# Reading a nanobody's interface on acylphosphatase, one mutant at a time

A lysine on a helix is the most distinctive feature of this site: its long, positively charged side chain sits in the middle of the interface, touched from several sides. It belongs to the target, a bacterial acylphosphatase, a small enzyme that hydrolyses acyl phosphates. The sequence used may be one domain of it.

Target, acylphosphatase: MPSIKRIHLIIHGIVQGVNFRFSTRQKALSLGLKGWVRNKKDGSVEAVAEGSEEAISEFIKWCNIGPEMANVTKVQIKEVTASSMLGKFSIEF

Starting binder, a nanobody: QVQLQESGGGLVQAGGSLRLSCAASGSIPSNAAAGWYRQAPGKQREFVAISANGSGFYAGSVKGRFTISRDNAKNTVYLQMNSLEPEDTAVYYCNVFIGLNEYWGQGTQVTVSA

The predicted pose of the binder on its target:
């Protein structure tokens, strides 16, 4: 069975108000990833993604770019082993 | 426009170490994702490691043994491979994603003998 991994991401830059969360959900769904994305008070975007190593690698590539209006300056990633179940990739508020 | 060239491959005994380098012909933006993939004969290319701004994500088969890093001043991405096993034998390719463009090197052979 393919290895299932979960990562936590913090995405910095001009990333709020530029359709980042919607675009992130669309990309994650296209990759079959579970998880969520939300805006943080400090202006960053936070995401959790779960799936195959290959899908996660493609998601990380995309998060470093973002949608056309975004300017991503830093992406922090950490592999996590949370016990909670994740559903279909969603936007959280 | 960017060309990538891997180097540092070769023959090594199991348990040994190698450091692969991937030199770019032009600037790699600091926020560009860079990674390593490998392909053994008769197998599909598989993910090895990806770096995003100092953070790394690794395939389970290499985690703890391999470390991806980069030197932005030299436009070079590295893969430090420790505790090599015969199953690590493959052609290793570096990959950089700049904007919407994906760039690949031509590969460097790593052969790990028992």

Residues are numbered sequentially along each chain, so the nanobody numbers follow no antibody scheme. Every structure here, and every gain, loss or tie, is a computer's estimate and not a laboratory measurement.

The central lysine is the target's Lys61. In the starting model, the binder's Ala33, Tyr37, Ile50 and Phe97 pack against it, Asn95 hydrogen-bonds to it, and Glu102 forms a salt bridge with it. Beside it lies an oily patch that includes the target's Ile7, Ile56 and Ile60, covered by the binder's Phe57. At the edge, the binder's Asn31, Asn53 and Ser55 reach backbone groups of the target's Val72, Thr73 and Ile77. Each mutant below is built on the best design so far, which at first is the starting binder.

1. Two mutations come together: Asn31 to Phe in CDR1 and Ile50 to Tyr in CDR2. Can the site take two bulky aromatic rings? Result: the mutant is predicted to weaken binding greatly, and the starting binder stays the best design so far. Ile50 had packed on the target's Ile60 and Lys61, and Asn31 had hydrogen-bonded to the backbone of Val72. The model cannot place the mutant reliably, so its new contacts are unknown. Excess size is a possible cause, but the pair does not show which ring matters.

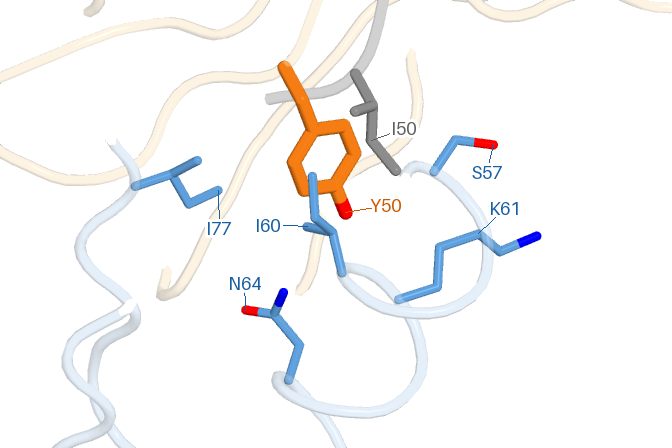
Ile50 to Tyr, with the old side chain gray, the new one orange and the target's residues blue, including Ile60, Lys61 and Asn64. These views use one predicted model apiece and draw its polar contacts as dashes; the discussion ignores those that don't recur across predictions.

2. Now Ile50 changes alone, to His. Does a smaller, more polar ring suit this CDR2 position? Result: by the score this mutant is far inferior, and it is not kept. Ile50's packing on the target's Ile60 and Lys61 is replaced by a placement too uncertain to read. A likely reason is polarity: histidine is a poorer match than isoleucine for an oily neighbour such as Ile60.

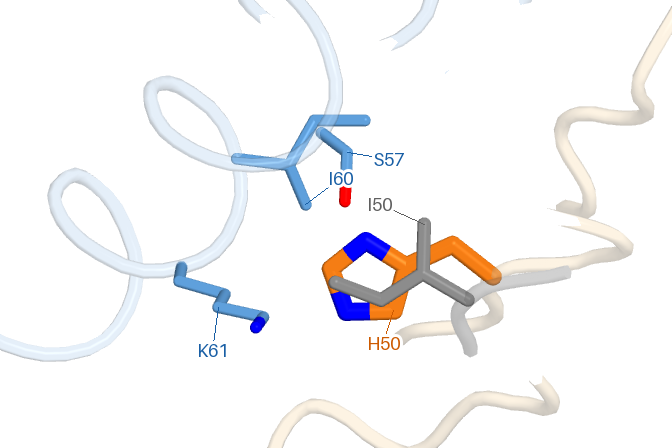
Ile50 to His, shown with the target's Ser57, Ile60 and Lys61.

3. Asn31 to Ile in CDR1 is paired with Asn95 to Phe in CDR3. What happens when two polar side chains turn oily? Result: binding is predicted to weaken, so the best design so far is unchanged. Asn31 had bonded to the backbone of the target's Val72, and Asn95 to Lys61. Neither replacement side chain can hydrogen-bond, which may explain the drop, but the mutant's pose is unreliable and the two mutations are not separated.

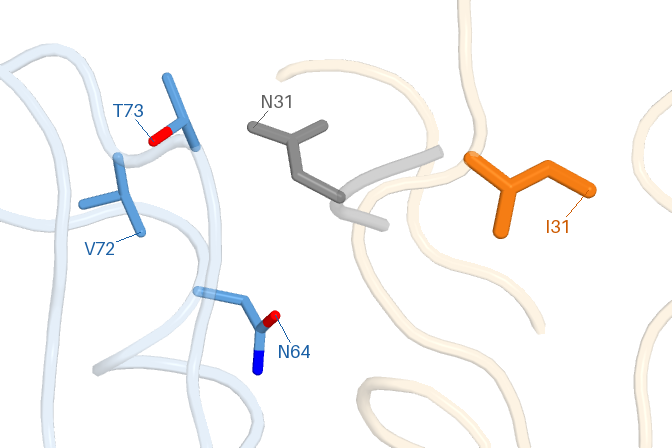
Asn31 to Ile, laid onto the earlier design's pose, near the target's Asn64, Val72 and Thr73.

4. In CDR2, Phe57 becomes Val and Ala59 becomes Pro. Is a small oily side chain enough at position 57? Result: the mutant is predicted to weaken binding by a large margin and is set aside. Phe57 had covered the target's Lys5, Ile7, Glu53, Ile56 and Ile60, while Ala59 only grazed Glu53. No dependable new pose emerges. Valine is much smaller than phenylalanine and would probably cover less of the patch, though proline could also share the blame.

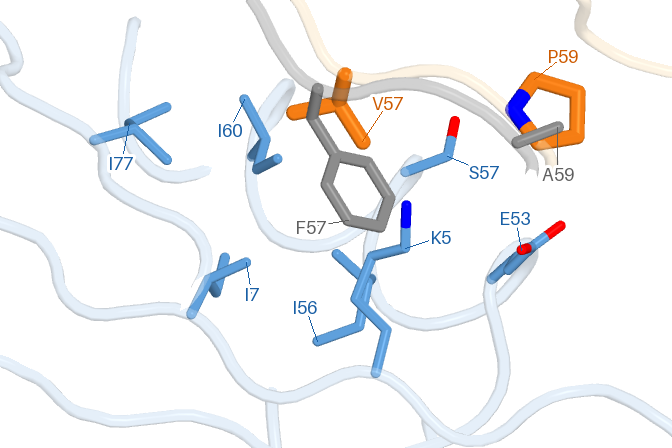
Phe57 to Val and Ala59 to Pro, with the target's Lys5, Ile7, Glu53, Ile56 and Ile60 among the residues drawn.

5. Phe57 alone changes to His. Would keeping a ring, but a more polar one, be enough? Result: far inferior by the score, and the starting binder is retained. The broad packing of Phe57 on the target gives way to a pose the model cannot settle. Since this is a single mutation, the loss belongs to position 57, and histidine's polarity beside several isoleucines is a plausible reason.

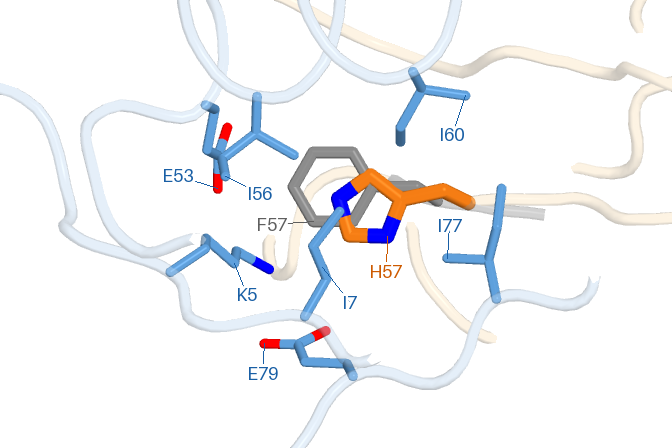
Phe57 to His, shown with the target's Lys5, Ile7, Glu53, Ile56 and Ile60 among others.

6. Tyr58, next door in CDR2, becomes Ser. How much does this large side chain contribute? Result: the mutant is predicted to bind about as well as the best design so far, which stays in place. Tyr58 made only slight contact with the target's Glu53, and Ser58 makes none that lasts. Elsewhere, the binder's Ser55 picks up packing on Gln76. There was probably little contact to lose.

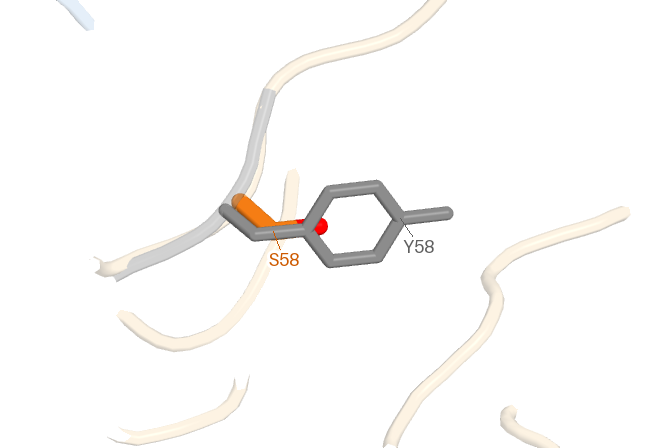
Tyr58 to Ser, with no target residue close enough to be drawn.

7. Ala33 to Gly in CDR1 joins Phe97 to Ile in CDR3. Can both side chains shrink? Result: this mutant is inferior by the score and is not carried forward. Ala33's packing on the target's Lys61 is reduced to a light touch on Asn64, whereas Ile97 still packs on Lys61 and Ile65, as Phe97 did. Glycine's lack of a side chain may matter, but the loss of the aromatic ring could too.

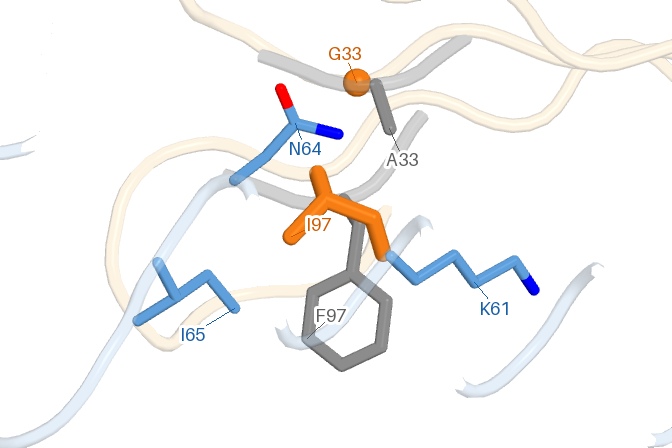
Phe97 to Ile and Ala33 to Gly, with the target's Lys61, Asn64 and Ile65.

8. Asn31 in CDR1 becomes Gln, which has the same amide group on a longer chain. Is the exact length important? Result: the prediction is essentially a tie, and the best design so far does not change. The hydrogen bond to the backbone of the target's Val72 disappears, and Gln31 packs on Thr73 instead. One contact may simply stand in for the other, with a polar side chain present in both cases.

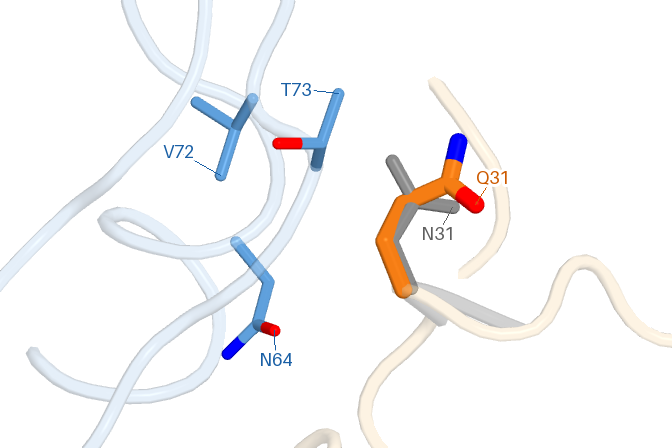
Asn31 to Gln, near the target's Asn64, Val72 and Thr73.

9. Two leucines arrive: Tyr58 to Leu in CDR2 and Glu102 to Leu in CDR3. What follows when a negative charge is removed? Result: binding is predicted to weaken, and the mutant is dropped. Glu102's salt bridge with the target's Lys61 vanishes, as does Asn95's hydrogen bond to the same lysine. Leu58 makes no steady contact, while Ser55 gains packing on Gln76. Leucine has no charge to pair with Lys61, a likely but not isolated cause.

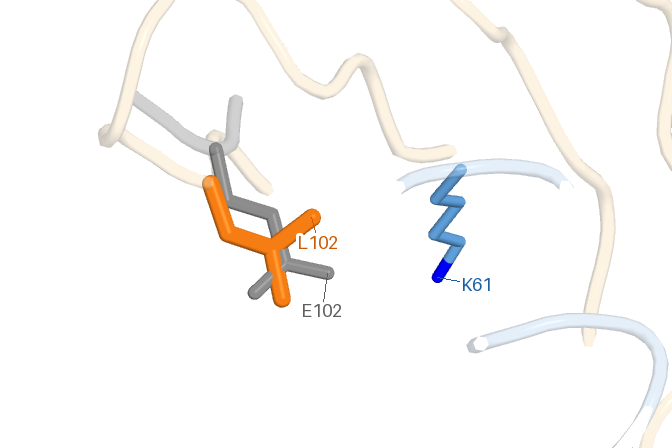
Glu102 to Leu, beside the target's Lys61.

10. Ala33 in CDR1 becomes Ser. Does a small polar group disturb this position? Result: no meaningful change is predicted, so the starting binder remains the reference. Ser33 packs on the target's Lys61 just as Ala33 did. The similar size of the two side chains probably explains the tie.

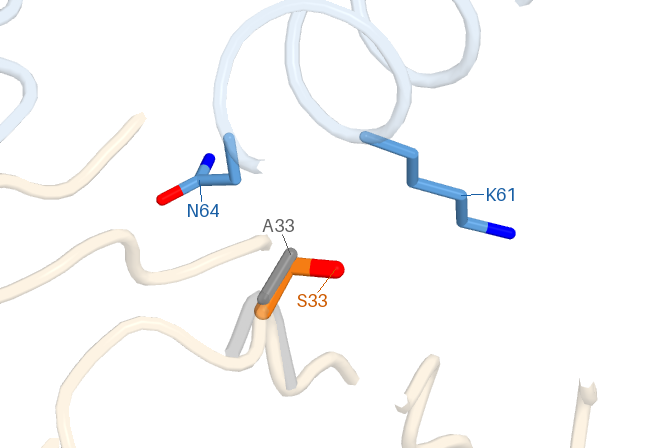
Ala33 to Ser, with the target's Lys61 and Asn64.

11. In CDR3, Phe97 becomes Tyr and Gly99 becomes Arg. Does the loop benefit from more polar character? Result: the mutant is superior by the score and becomes the best design so far, carrying Tyr97 and Arg99. Yet Tyr97 keeps only the packing on the target's Lys61 and loses that on Ile65, and Arg99 grazes Ile65 as lightly as Gly99 did. These contacts do not explain the gain, and the pair does not say which mutation brings it.

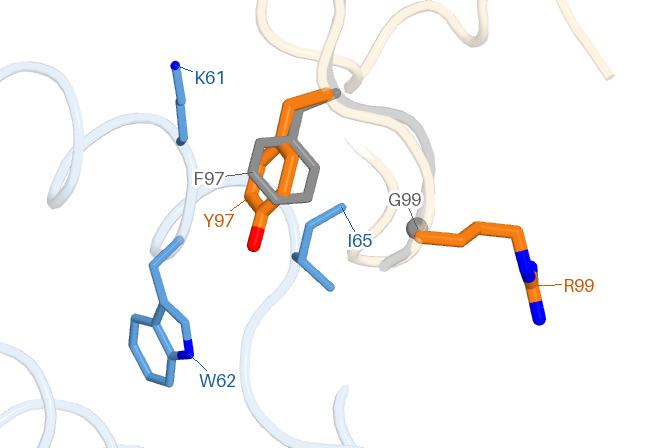
Phe97 to Tyr and Gly99 to Arg, near the target's Lys61, Trp62 and Ile65.

12. Phe57 to Leu in CDR2 is combined with Asn95 to Gly in CDR3. Is a larger aliphatic side chain an adequate stand-in for the ring? Result: a large weakening of binding is predicted, and neither mutation is kept. Leu57 still packs on the target's Lys5, Ile7 and Ile60 but no longer on Glu53 or Ile56. Gly95 loses the hydrogen bond to Lys61. Leucine's smaller reach may contribute, but so may the missing side chain at 95.

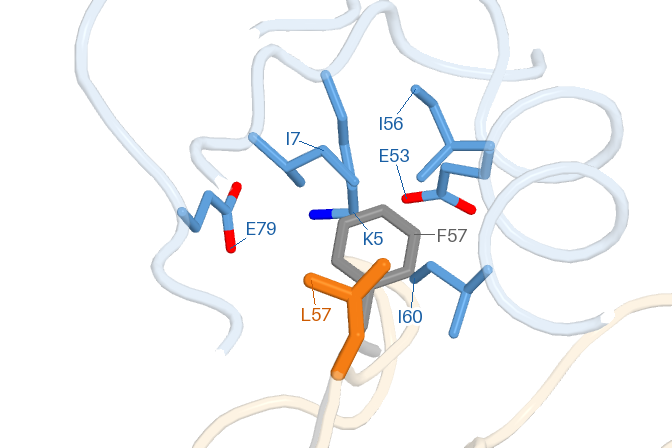
Phe57 to Leu, with the target's Lys5, Ile7, Glu53, Ile56 and Ile60 among those drawn.

13. Ala52 in CDR2 grows to Val, and Leu100 in CDR3 becomes Arg. Can these two positions do more? Result: the mutant is predicted to strengthen binding greatly and is the new best design so far. Ala52 only skimmed the target, but Val52 packs on Ile60 and Ile77. Leu100 had no steady contact, whereas Arg100 packs on Ile65 and its side chain bonds to the backbone of Gly66. Asn31's backbone now bonds to Asn64 and Tyr97 regains Ile65, while Ala33 loses its packing on Lys61. Added side-chain size probably helps at both positions, in shares that cannot be divided.

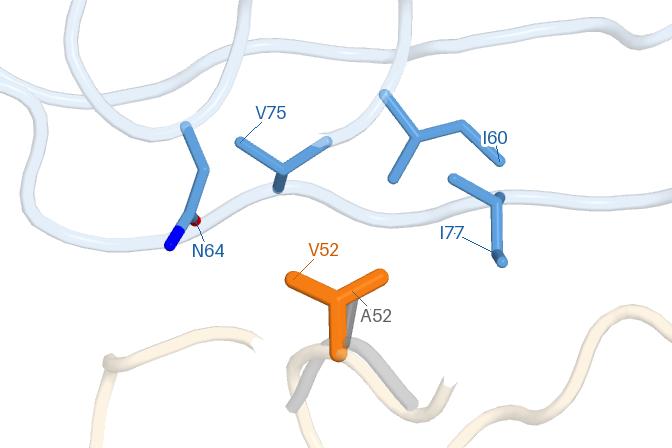
Ala52 to Val, with the target's Ile60, Asn64, Val75 and Ile77.

14. Asn31 to Ser in CDR1 comes with Tyr97 to Gly in CDR3. Can the design manage without the ring at 97? Result: by the score it is level with the best design so far, which is kept. Asn31's backbone bond to the target's Asn64 is lost, and so is Tyr97's packing on Lys61 and Ile65. In exchange, Val52 packs on Val75 and Arg100 on Glu68, although the binder's Glu46 now sits near the like-charged Glu54. The new packing may offset what is lost.

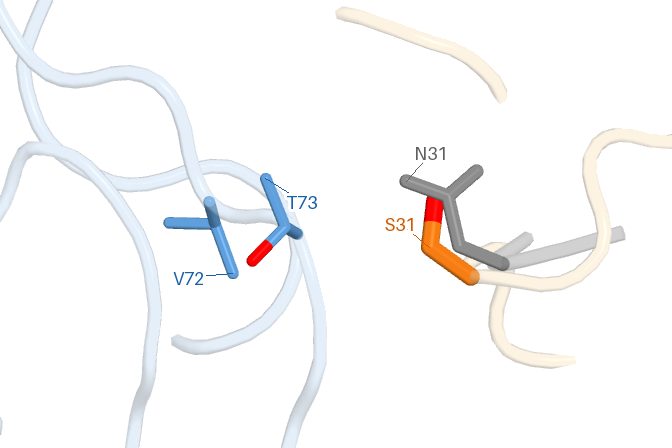
Asn31 to Ser, near the target's Val72 and Thr73.

15. Ser55 to Ala in CDR2 is joined by Arg99 to Val in CDR3. Are these two polar side chains dispensable? Result: the mutant is predicted to weaken binding and goes no further. Ala55 still packs on the target's Ile77, and Val99 brushes Ile65 as Arg99 did. The one listed loss is a hydrogen bond from the backbone of the binder's Phe47 to Glu54. The contacts leave the result largely unexplained.

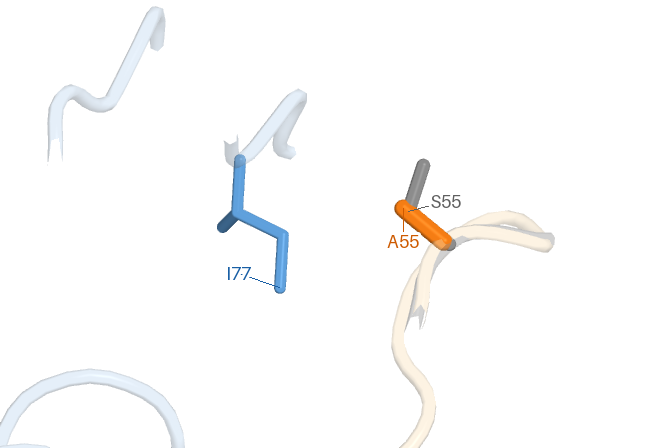
Ser55 to Ala, beside the target's Ile77.

16. Ala59 in CDR2 becomes Ser, and Asn95 in CDR3 becomes Leu. Does one added polar group balance one removed? Result: about equal by the score, so the best design so far stands. Ser59 gains a hydrogen bond to the target's Glu53, while Leu95 packs on Lys61 instead of bonding to it. Val52 shifts from Ile60 towards Asn64 and Val75, and Asn53 bonds to the backbone of Thr73. Tyr37's bond to Lys61 and Phe47's backbone bond to Glu54 are lost. Gains and losses seem to cancel.

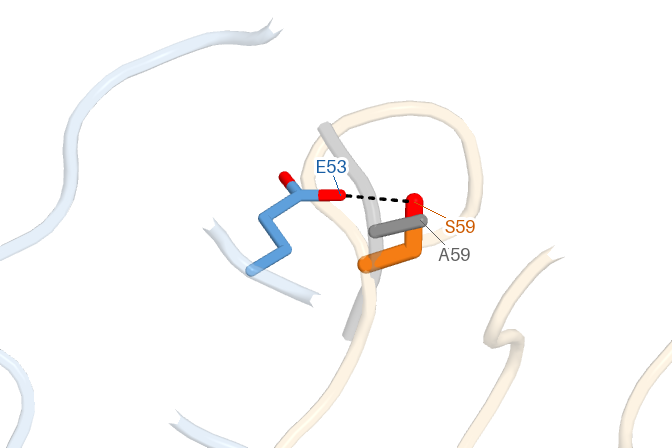
Ala59 to Ser, beside the target's Glu53.

17. Ser55 in CDR2 becomes Leu. Would a larger oily side chain pack better here? Result: far inferior by the score, and Ser55 is retained. Leu55 still packs on the target's Ile77, but the whole pose shifts. Asn31's backbone bond to Asn64 goes, as do Phe47's packing on Glu53 and its backbone bond to Glu54. New contacts from Phe47, Phe57 and Tyr58 do not make up for this. Leucine's extra bulk may be what pushes the binder out of place.

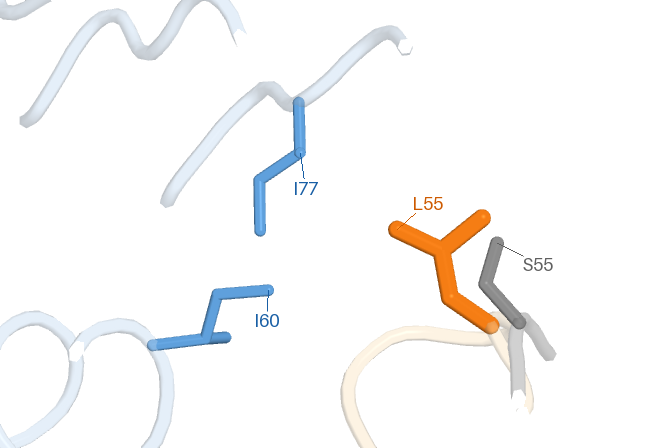
Ser55 to Leu, with the old binder laid onto the new pose, near the target's Ile60 and Ile77.

18. Pro29 in CDR1 becomes Thr. Can a residue away from the target matter? Result: the mutant is predicted to strengthen binding and becomes the best design so far. Neither Pro29 nor Thr29 has a steady contact. Elsewhere, Ala33 again packs on the target's Lys61, and Val52 trades Ile60 and Ile77 for Asn64 and Val75, while Asn53 loses its packing on Lys74. Any benefit must be indirect, and this mixed exchange does not clearly account for it.

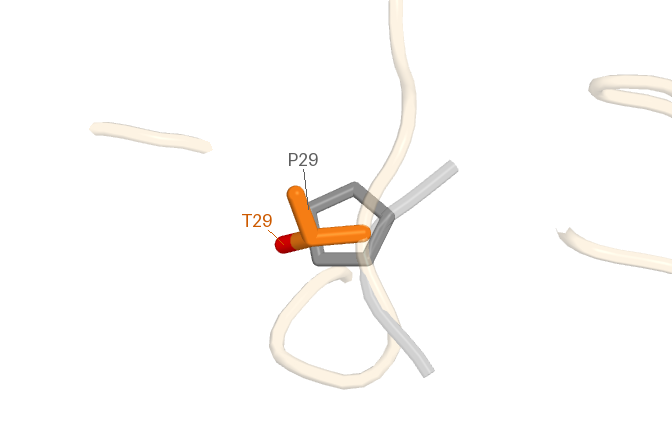
Pro29 to Thr, with no target residue close enough to be drawn.

19. Two CDR2 mutations, Gly54 to Asp and Phe57 to Asn, are made together. Can polar groups serve this stretch of the loop? Result: inferior by the score, so neither is kept. Asn57 hydrogen-bonds to the target's Lys5 and packs on it and Ile60, but the contacts with Ile7, Glu53 and Ile56 are gone. Asp54 grazes Lys74 and no longer Val75. Val52, Tyr58 and Arg100 each gain a contact. Asparagine is small and polar for an oily patch, a probable but not isolated cause.

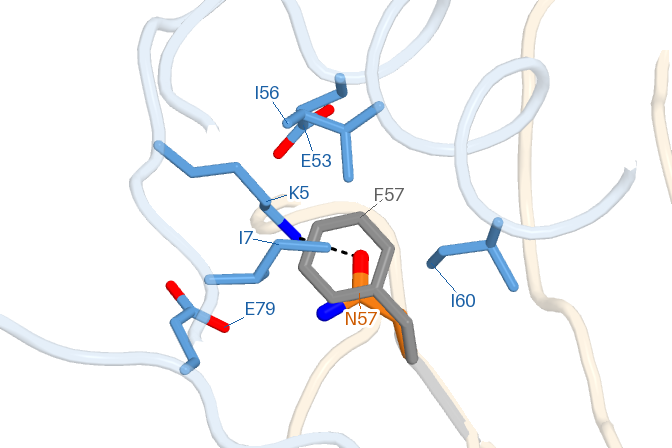
Phe57 to Asn, with the target's Lys5, Ile7, Glu53, Ile56 and Ile60 among those drawn.

The overall best is therefore the mutant from paragraph 18. It differs from the starting binder by Pro29 to Thr, Ala52 to Val, Phe97 to Tyr, Gly99 to Arg and Leu100 to Arg, and is far superior to it by the score.

Final binder: QVQLQESGGGLVQAGGSLRLSCAASGSITSNAAAGWYRQAPGKQREFVAISVNGSGFYAGSVKGRFTISRDNAKNTVYLQMNSLEPEDTAVYYCNVYIRRNEYWGQGTQVTVSA

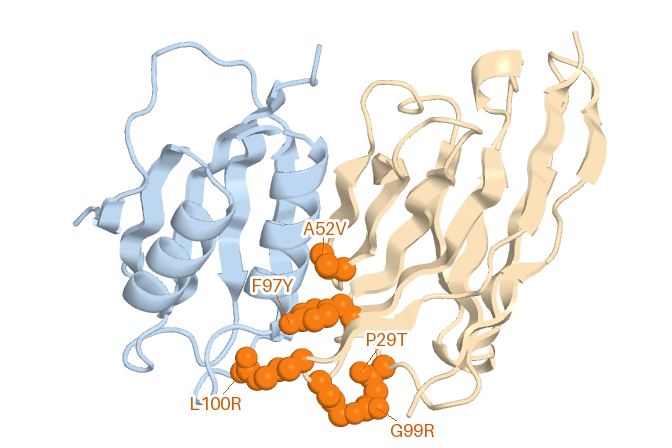
The whole final complex, with the target pale blue, the binder pale orange and the side chains that differ from the start as orange spheres.

What does this target want from a binder? The predictions favor a large aromatic side chain at position 57, over the target's Ile7, Ile56 and Ile60. His alone fares far worse there, and Val, Leu and Asn all lose in paired mutants. At 50 they favor compact, oily Ile over His, and probably over Tyr. Ser suits 55, where Leu is too disruptive and Ala is doubtful.

Around Lys61, a negative charge at 102 looks useful, though its loss was tested only alongside another mutation. Position 33 accepts Ala or Ser, with Gly in doubt. Position 95 is less clear: Asn bonds to Lys61, yet Leu ties in a pair. Tyr at 97 belongs to the best design, but a tie with Gly suggests that the ring is not essential once Val52 and Arg100 are present.

Val at 52 and Arg at 100 came with the largest predicted gain and add contacts with the helix, the neighbouring strand and the loop after the helix, but their credit is shared. Position 31 tolerates Gln, and Ser in a pair, while oily replacements appear only in losing pairs. What to avoid, then, is polarity or lost bulk over the isoleucine patch, and excess bulk at position 55.